Client: An aspartate flanked by two others marks the site on my target, a response regulator from Methylobacterium.

The target sequence is: MEPSSPITTYRCICESVSHPEPCALVVDDDGLIRMDAMDILQDAGFRTFEASDGDKAMTLLAREHAVIVLLFTDVQMPGTRNGFAVARETASRWPHIAIVVASGHVRPEPGEMPEVARFIGKPFTSDMVHDHLRDILPDGRKPAPLRNREQAGSAP

The starting minibinder is: QNLSEKEWIKLLVELAYRILKKYVKKELGSDDDKKVKKKLKSKRFREEVYKKIFRRIFKRMGSDDDKKFNIAFKEFKKYVKKKLQ

A model of the two together, with the target as the first chain:
């Protein structure tokens, strides 16, 4: 039993903070579809991690949650965890991580995914993904291409 | 957001083409446009791989309607042919 609770101080407001690109985790058991989702997120300015199933996703999240700001997961995956399970565990354990669940099937039933998660229907465009991300990520967690969209599409 | 069937097929076809190119690049181990284009134009590849890749993606978009598949796959083949010209 390890009693220590290390004091993690990452309140560095100094100018030496390099622009750490926000990281997203893409979870999909189809390697080609996963690569396409990674390309969409990379175009938005994220660095990407990938996992081919929910169990691997949870292992990676346990190690890298501090730098991950977005979970982008498919629903149907082999193993002990589907995408809804990954979403629920992530929302519970790391509430700073925004969650997008993608599916081509009917929308989730109430309670199947956390309230904070966003559902996106397949097929989707890059613009649809990017617009959802602008809505659910705070500015401090957005990569540069997603910030300040208002200047490009200016409204009243 | 409700997509019309026409829009749905368009997005699916565009996705399938991106995926098909990624598949070919991985199989060749090369991003060389001429090699990728030559492989995509190959008759055996078109007959054996296009439909397999397209059906794989079609199923993941939430449809198993054979009529919709046939319509979408015809559009996919037209799209790829245009892209390779």
């Amino acid at each position: 039993m390890e009693p220590s609770s290390p004091i993690t101080t990452y309140r560095c407001i100094c100018e030496s903070v390099s622009h750490p690109e926000p990281c997203a985790l893409v979870v999909d058991d189809d390697g080609l579809i996963r690569m396409d989702a990674m390309d969409i997120l990379q175009d938005a300015g994220f660095r990407t991690f990938e996992a081919s199933d929910g169990d691997k996703a949870m292992t990676l999240l346990a190690r890298e949650h501090a730098v991950i700001v977005l979970l982008f997961t498919d629903v149907q995956m082999p193993g002990t965890r589907n995408g809804f399970a990954v979403a629920r565990e992530t929302a519970s354990r790391w509430p700073h991580i925004a969650i997008v669940v993608a599916s081509g099937h009917v929308r989730p039933e109430p309670g199947e995914m956390p309230e904070v998660a966003r559902f996106i229907g397949k097929p989707f465009t890059s613009d649809m993904v990017h617009d959802h991300l602008r809505d659910i990520l705070p500015d401090g967690r957005k990569p540069a291409p997603l910030r300040n969209r208002e200047q490009a599409g200016s409204a009243p | 957001q409700n997509l019309s069937e026409k829009e749905w097929i368009k997005l699916l076809v565009e996705l399938a083409y991106r995926i098909l190119k990624k598949y070919v690049k991985k199989e060749l181990g090369s991003d060389d446009d001429k090699k990728v284009k030559k492989k995509l134009k190959s008759k055996r590849f078109r007959e054996e791989v296009y439909k397999k890749i397209f059906r794989r993606i079609f199923k993941r978009m939430g449809s198993d309607d054979d009529k919709k598949f046939n319509i979408a796959f015809k559009e996919f083949k037209k799209y790829v042919k245009k892209k390779l010209q």

Consultant: The binder's first and third helices face that site. All structures and binding effects here are computational judgments, not measurements. Each variant alters the template, the best binder so far, and I call target residues "target" throughout.

Client: Arg60 forms salt bridges with target Asp28, Asp29 and Asp74; Met61 touches target Lys122 and Pro123. Is Arg60Leu/Met61Pro likely to strengthen binding?

Consultant: No, predicted binding is far weaker. Leu60 meets target Lys122, and Pro61 grazes target Gly104. Lost charge pairing probably hurts, and proline may distort the helix.

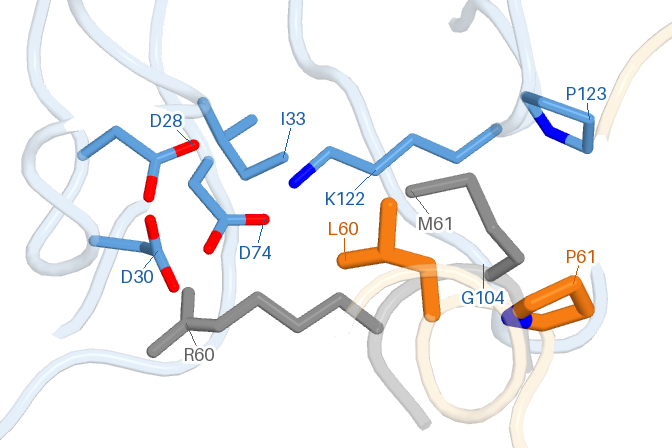
Arg60Leu/Met61Pro (old side chains gray, new orange) with target Asp28, Asp74 and Lys122 (blue). These views use one predicted model apiece and draw its polar contacts as dashes; the text counts only contacts that most of the models share.

Client: Leu3 grazes target Pro123, and Lys59 target His105. How does Leu3Tyr/Lys59Phe compare with the template?

Consultant: It is predicted ahead and becomes the template. Tyr3 hydrogen-bonds to target Pro123's backbone and touches target Met128, while Phe59's backbone hydrogen-bonds to target His105. Either replacement could be responsible.

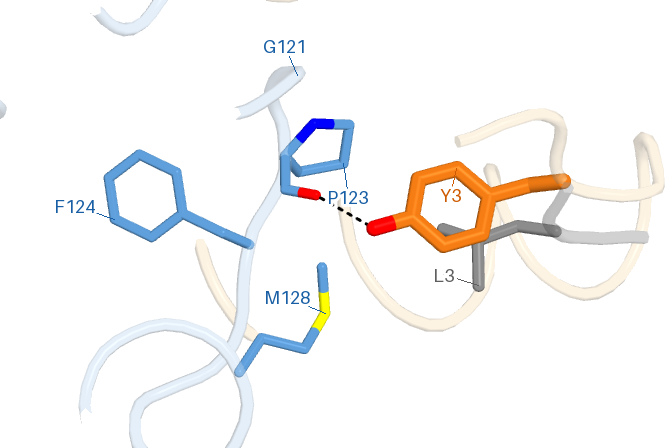
Leu3Tyr with target Pro123 and Met128.

Client: Leu11 rests on target Pro123, and Arg18 pairs with target Asp36. What does Leu11Met/Arg18Tyr do to the interaction?

Consultant: The modelled interaction loosens greatly, leaving no reliable pose. Tyrosine's inability to form that salt bridge may contribute.

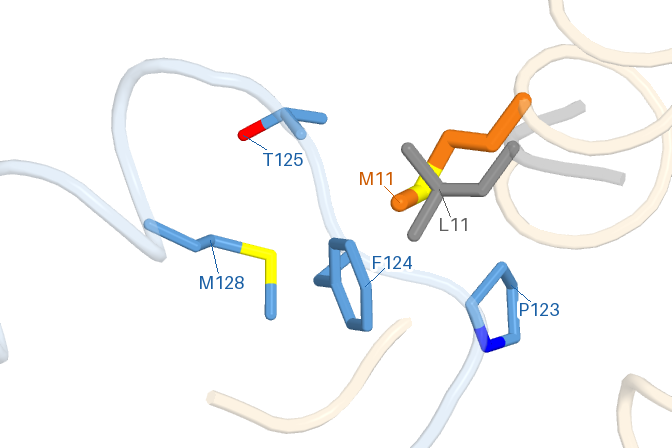
Leu11Met with target Pro123 and Thr125.

Client: Is Arg60Asp/Met61Lys, at the contacts with the target's aspartate cluster and Pro123, likely to help?

Consultant: No, expected binding drops sharply. Asp60 sits near target Asp74, probably repelling it, and Lys61 shifts to target Gln76.

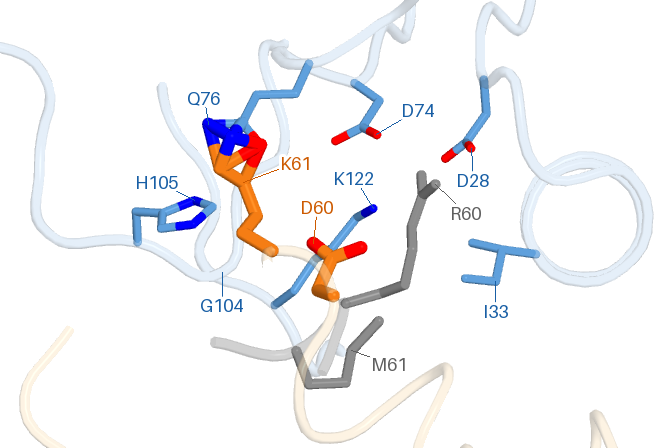
Arg60Asp/Met61Lys with target Asp74 and Gln76.

Client: Leu11 and, faintly, Leu12 touch target Pro123, Phe59 bonds to target His105, and Arg60 holds the cluster. How does Leu11Gln/Leu12Asp/Phe59Leu/Arg60Val stack up?

Consultant: Far behind in the predictions, with no trustworthy placement. Losing both nonpolar packing and salt bridges plausibly explains it.

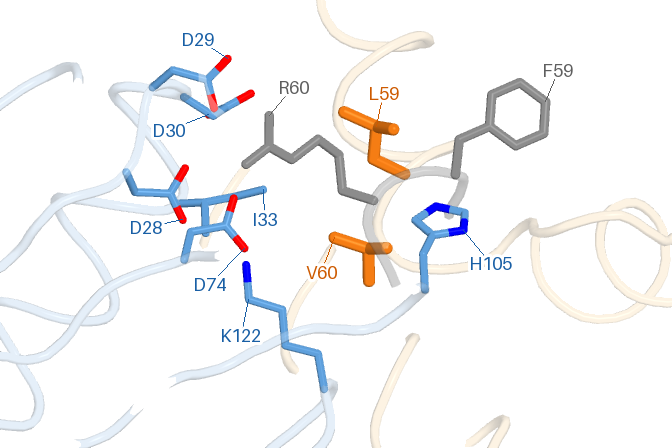
Phe59Leu/Arg60Val, overlaid on the earlier pose, with target Asp74 and His105.

Client: Ile19 touches target Leu32, Ile33 and Asp36; Tyr23 also touches that leucine. What does Ile19Phe/Tyr23Ile do?

Consultant: It greatly loosens the computed interaction. Both positions keep their partners, so the contacts don't explain the loss.

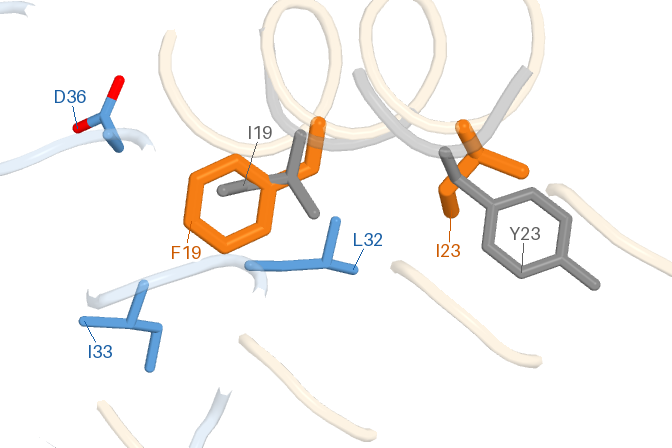
Ile19Phe/Tyr23Ile with target Leu32, Ile33 and Asp36.

Client: Lys22 pairs with target Asp36 and Asp39, and Arg56 with target Asp30. Is Lys22Glu/Arg56Lys/Phe59Met/Arg60Ala, which also alters the histidine and cluster contacts, likely to strengthen binding?

Consultant: No, it is predicted to be much weaker. These positions lose their salt bridges and the bond to target His105, and Glu22 approaches target Asp39. Poorer charge matching is the likely cause.

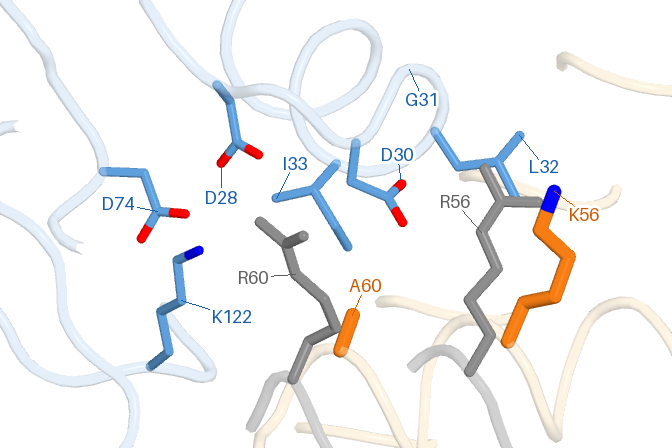
Arg56Lys/Arg60Ala with target Asp28, Asp30 and Asp74.

Client: Arg56 and Arg60 both pair with the target's clustered aspartates. Where does Arg56Asn/Arg60Thr stand?

Consultant: Behind the template, as modelled. Asn56 hydrogen-bonds to target Asp30 and Thr60 touches target Ile33, apparently too little to replace salt bridges.

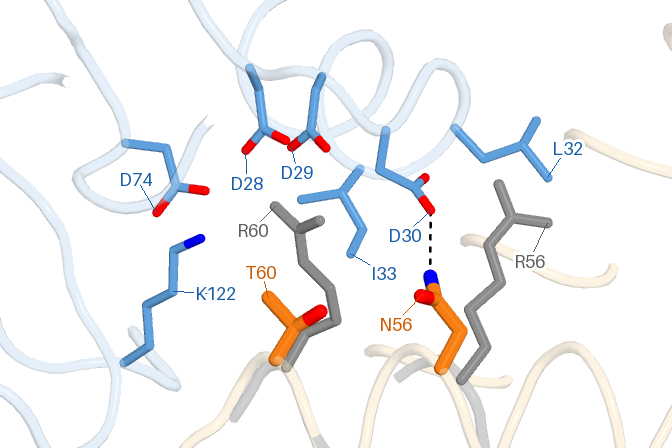
Arg56Asn/Arg60Thr with target Asp30 and Ile33.

Client: Arg18 pairs with target Asp36, and Met61 lies against target Lys122 and Pro123. Tell me what Arg18Lys/Met61Phe does.

Consultant: Predicted binding loosens sharply. Lys18 keeps the bridge, Phe61 trades target Pro123 for target Ile33, and Leu15 leaves target Asp36. The ring may disturb the fit, though its effect isn't isolated.

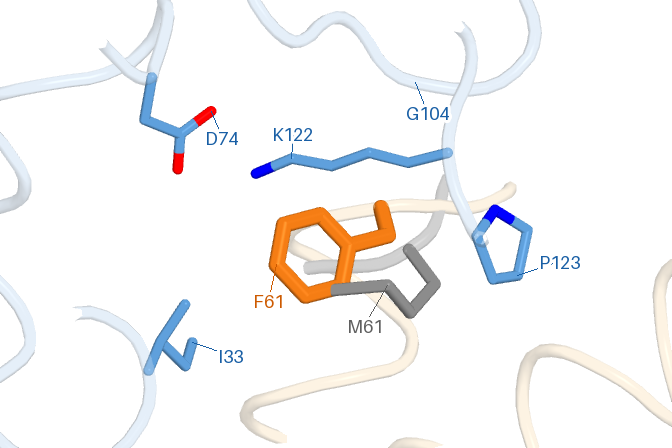
Met61Phe with target Ile33, Lys122 and Pro123.

Client: Tyr23, Phe59 and Met61 meet target Leu32, His105 and Pro123 respectively; Gly62 skims target Gly104 and His105. Is Tyr23Met/Phe59Tyr/Met61Trp/Gly62Thr likely to help?

Consultant: No, computed binding is far weaker. Trp61 meets target Ile33, Gly104 and Lys122, Tyr59 disengages, and Lys22 loses target Asp36. Bulk at position 61 may again shift the binder.

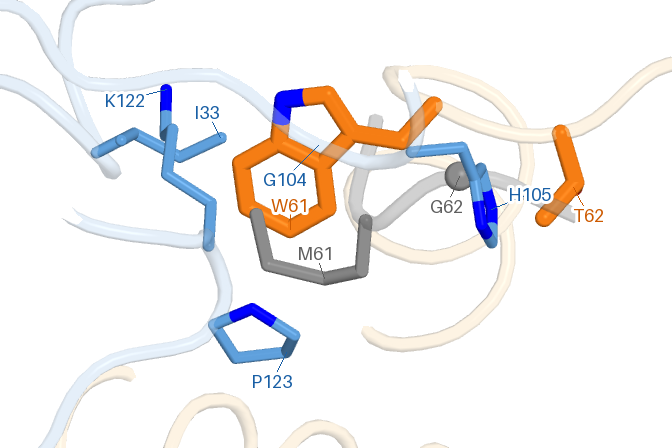
Met61Trp/Gly62Thr with target Ile33, Gly104 and His105.

Client: Tyr3 and Leu11 contact target Pro123, Tyr23 target Leu32, and Arg60 the cluster. How does Tyr3Ser/Leu11Met/Tyr23Phe/Arg60Glu compare?

Consultant: It is predicted far behind. Met11 adds target Thr125, but Ser3 and Phe23 lose contact, and Glu60 faces aspartates that presumably repel it.

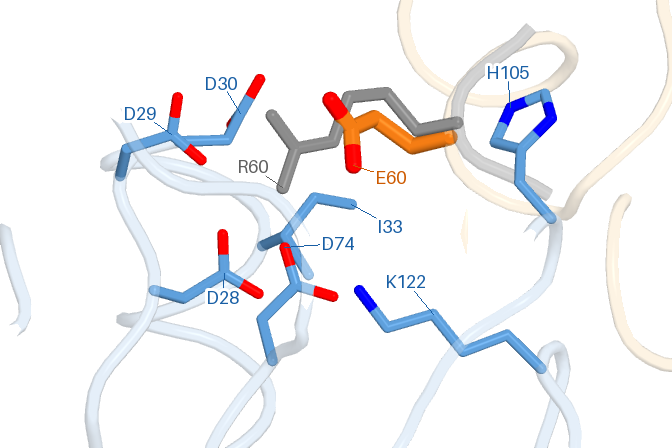
Arg60Glu with target Asp28, Asp29, Asp30 and Asp74.

Client: Gln1 has no stable partner, Leu15 touches target Asp36, Lys22 bridges target Asp36 and Asp39, and Met61 meets target Lys122 and Pro123. What does Gln1Asn/Leu15Met/Lys22Arg/Met61Val do?

Consultant: It tightens the modelled interaction and becomes the template. Met15 reaches target Pro123, Arg22 bridges target Asp39, Val61 keeps the methionine's partners, and Asn1 stays free. Leu12 gains target Pro123 and Arg18 bonds to target Phe124's backbone, although Phe59 loses its bond. Better packing around the proline may explain the gain.

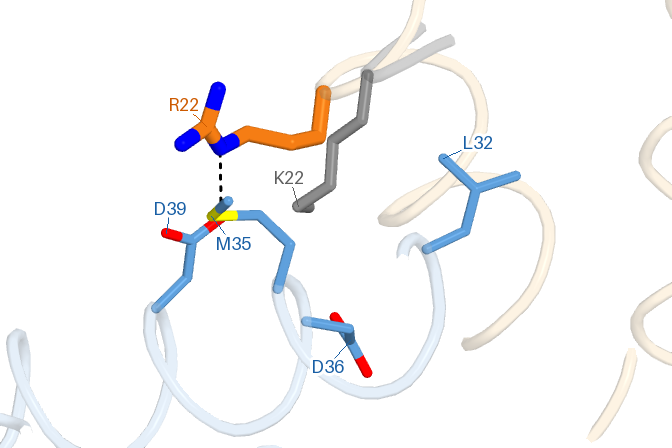
Lys22Arg with target Met35, Asp36 and Asp39.

Client: Neither Phe59 nor Ser63 now contacts the target consistently. Is Phe59Trp/Ser63Gly likely to strengthen binding?

Consultant: Yes, by prediction, and both replacements carry forward. Trp59 restores the backbone hydrogen bond to target His105. Gly63 has no lasting contact, but might let its loop adjust.

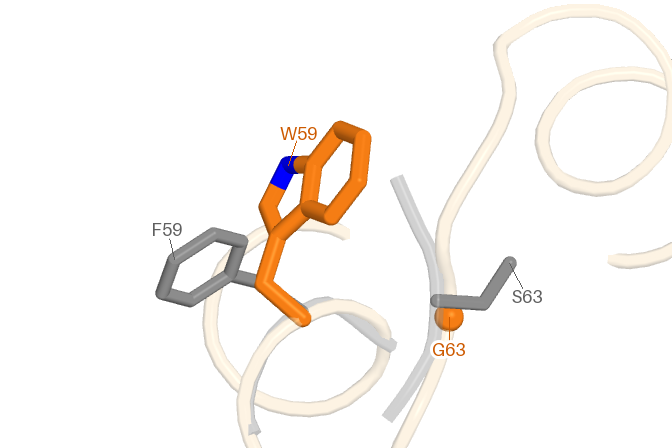
Phe59Trp/Ser63Gly, with no target residue near enough to draw.

Client: Ala16 and Ile57 also lack stable target contacts. How does Ala16Phe/Ile57Leu stack up?

Consultant: Behind on predicted binding. Leu57 gains target Ile33 and Phe16 gains nothing, so the contacts leave this unexplained.

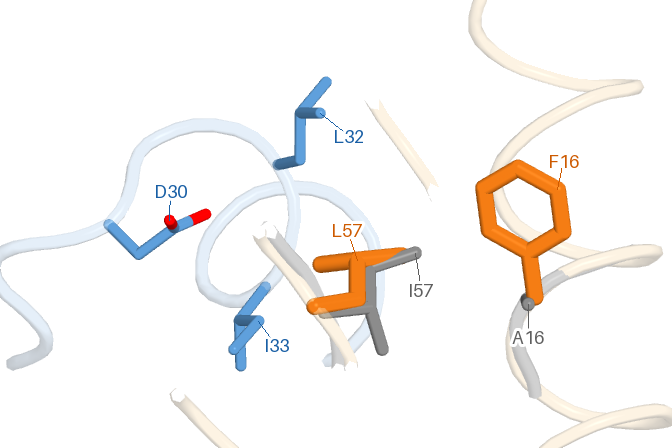
Ala16Phe/Ile57Leu with target Leu32 and Ile33.

Client: Leu11 sits on target Pro123, and Lys26 brushes target Met35. What does Leu11Phe/Lys26Asn do?

Consultant: Nothing notable; the computed interaction holds and the template stays. Phe11 adds target Thr125 and Met128, while Asn26 still brushes the methionine. Extra contact here apparently buys little.

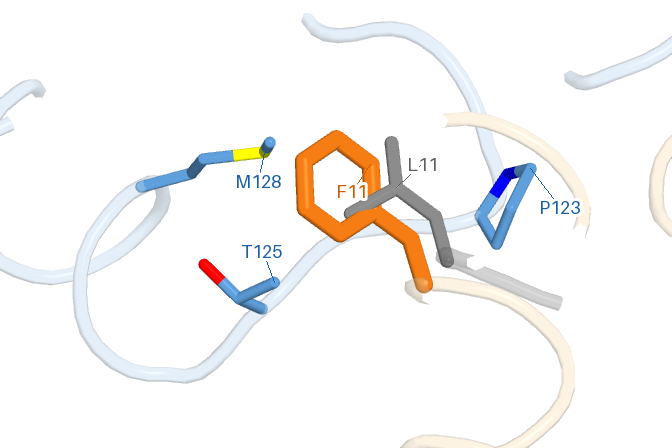
Leu11Phe with target Pro123, Thr125 and Met128.

Client: Leu11 touches target Pro123, and Arg56 target Asp30 and Leu32. Is Leu11Met/Arg56Tyr likely to help?

Consultant: No, predicted binding weakens. Met11 adds target Thr125, and Tyr56 keeps the arginine's partners, but its hydrogen bond is probably a poor substitute for the salt bridge.

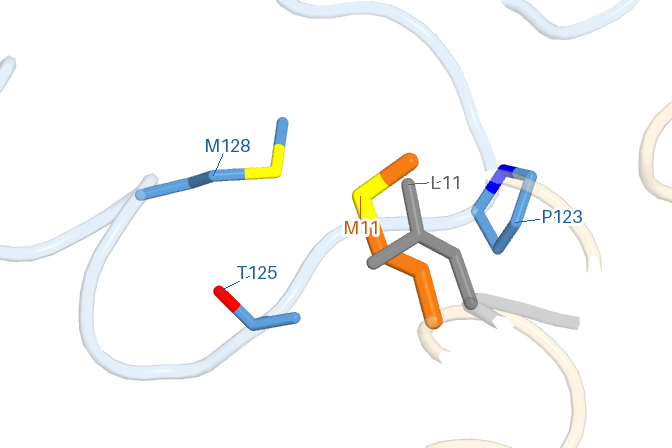
Leu11Met with target Pro123 and Thr125.

Client: Trp8 and Met15 cover target Pro123; Arg18 and Arg56 bridge target Asp36 and Asp30 respectively. Where does Trp8Asn/Met15Asp/Arg18Asn/Arg56Val stand?

Consultant: Far behind, as computed, and in a different pose. Positions 8, 15 and 18 disengage, and Val56 lands on target Asp36. The first helix seems to lose its anchors.

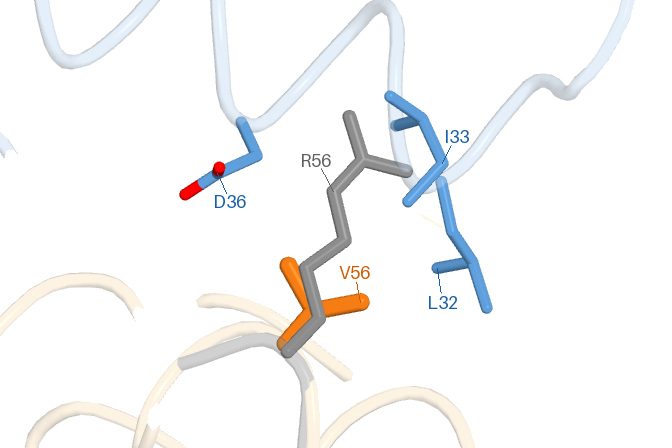
Arg56Val, with the old binder overlaid on the new pose, and target Leu32 and Asp36.

Client: Met15 and Val61 touch target Pro123, while Arg56 and Arg60 hold the cluster. What does Met15Tyr/Arg56Asn/Arg60Asn/Val61Thr do?

Consultant: Expected binding loosens greatly, and no dependable pose emerges. Removing positive charge opposite the aspartates is a plausible cause.

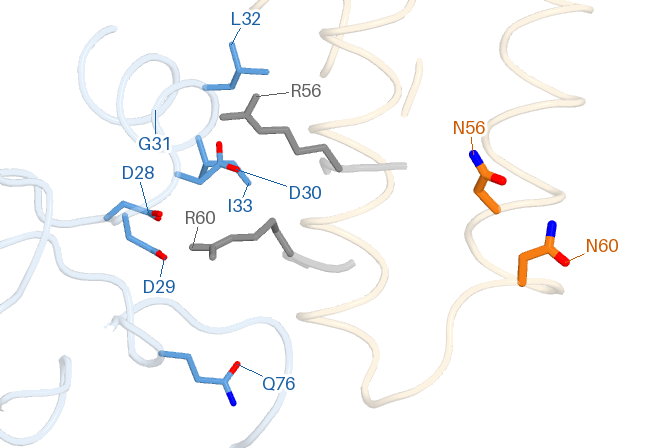
Arg56Asn/Arg60Asn, overlaid on the earlier pose, with target Asp28, Asp29 and Asp30.

Client: Which design is best overall?

Consultant: The template carrying Gln1Asn/Leu3Tyr/Leu15Met/Lys22Arg/Lys59Trp/Met61Val/Ser63Gly, predicted to bind far better than the start: NNYSEKEWIKLLVEMAYRILKRYVKKELGSDDDKKVKKKLKSKRFREEVYKKIFRRIFWRVGGDDDKKFNIAFKEFKKYVKKKLQ

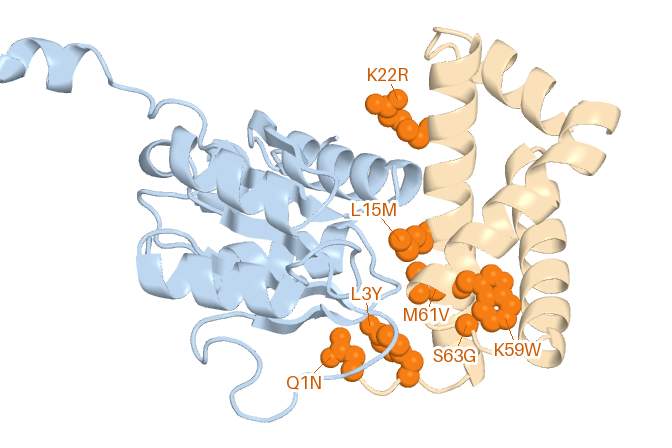
The final complex, target pale blue and binder pale orange, with side chains changed from the start as orange spheres.

Client: What does this target want from a binder?

Consultant: The predictions favor positive charge facing its aspartates: Arg60 at target Asp28, Asp29 and Asp74, Arg56 at target Asp30, Arg18 at target Asp36, and Arg22 at target Asp39. They also favor nonpolar packing, with Trp8, Leu11, Met15 and Val61 around target Pro123, and Ile19 and Ile53 on target Leu32. Trp59 adds a backbone bond to target His105.

They disfavor neutral or acidic side chains at those arginine positions, polar ones replacing that packing, and aromatic bulk at position 61. Because every variant combines replacements, these individual preferences remain inferences.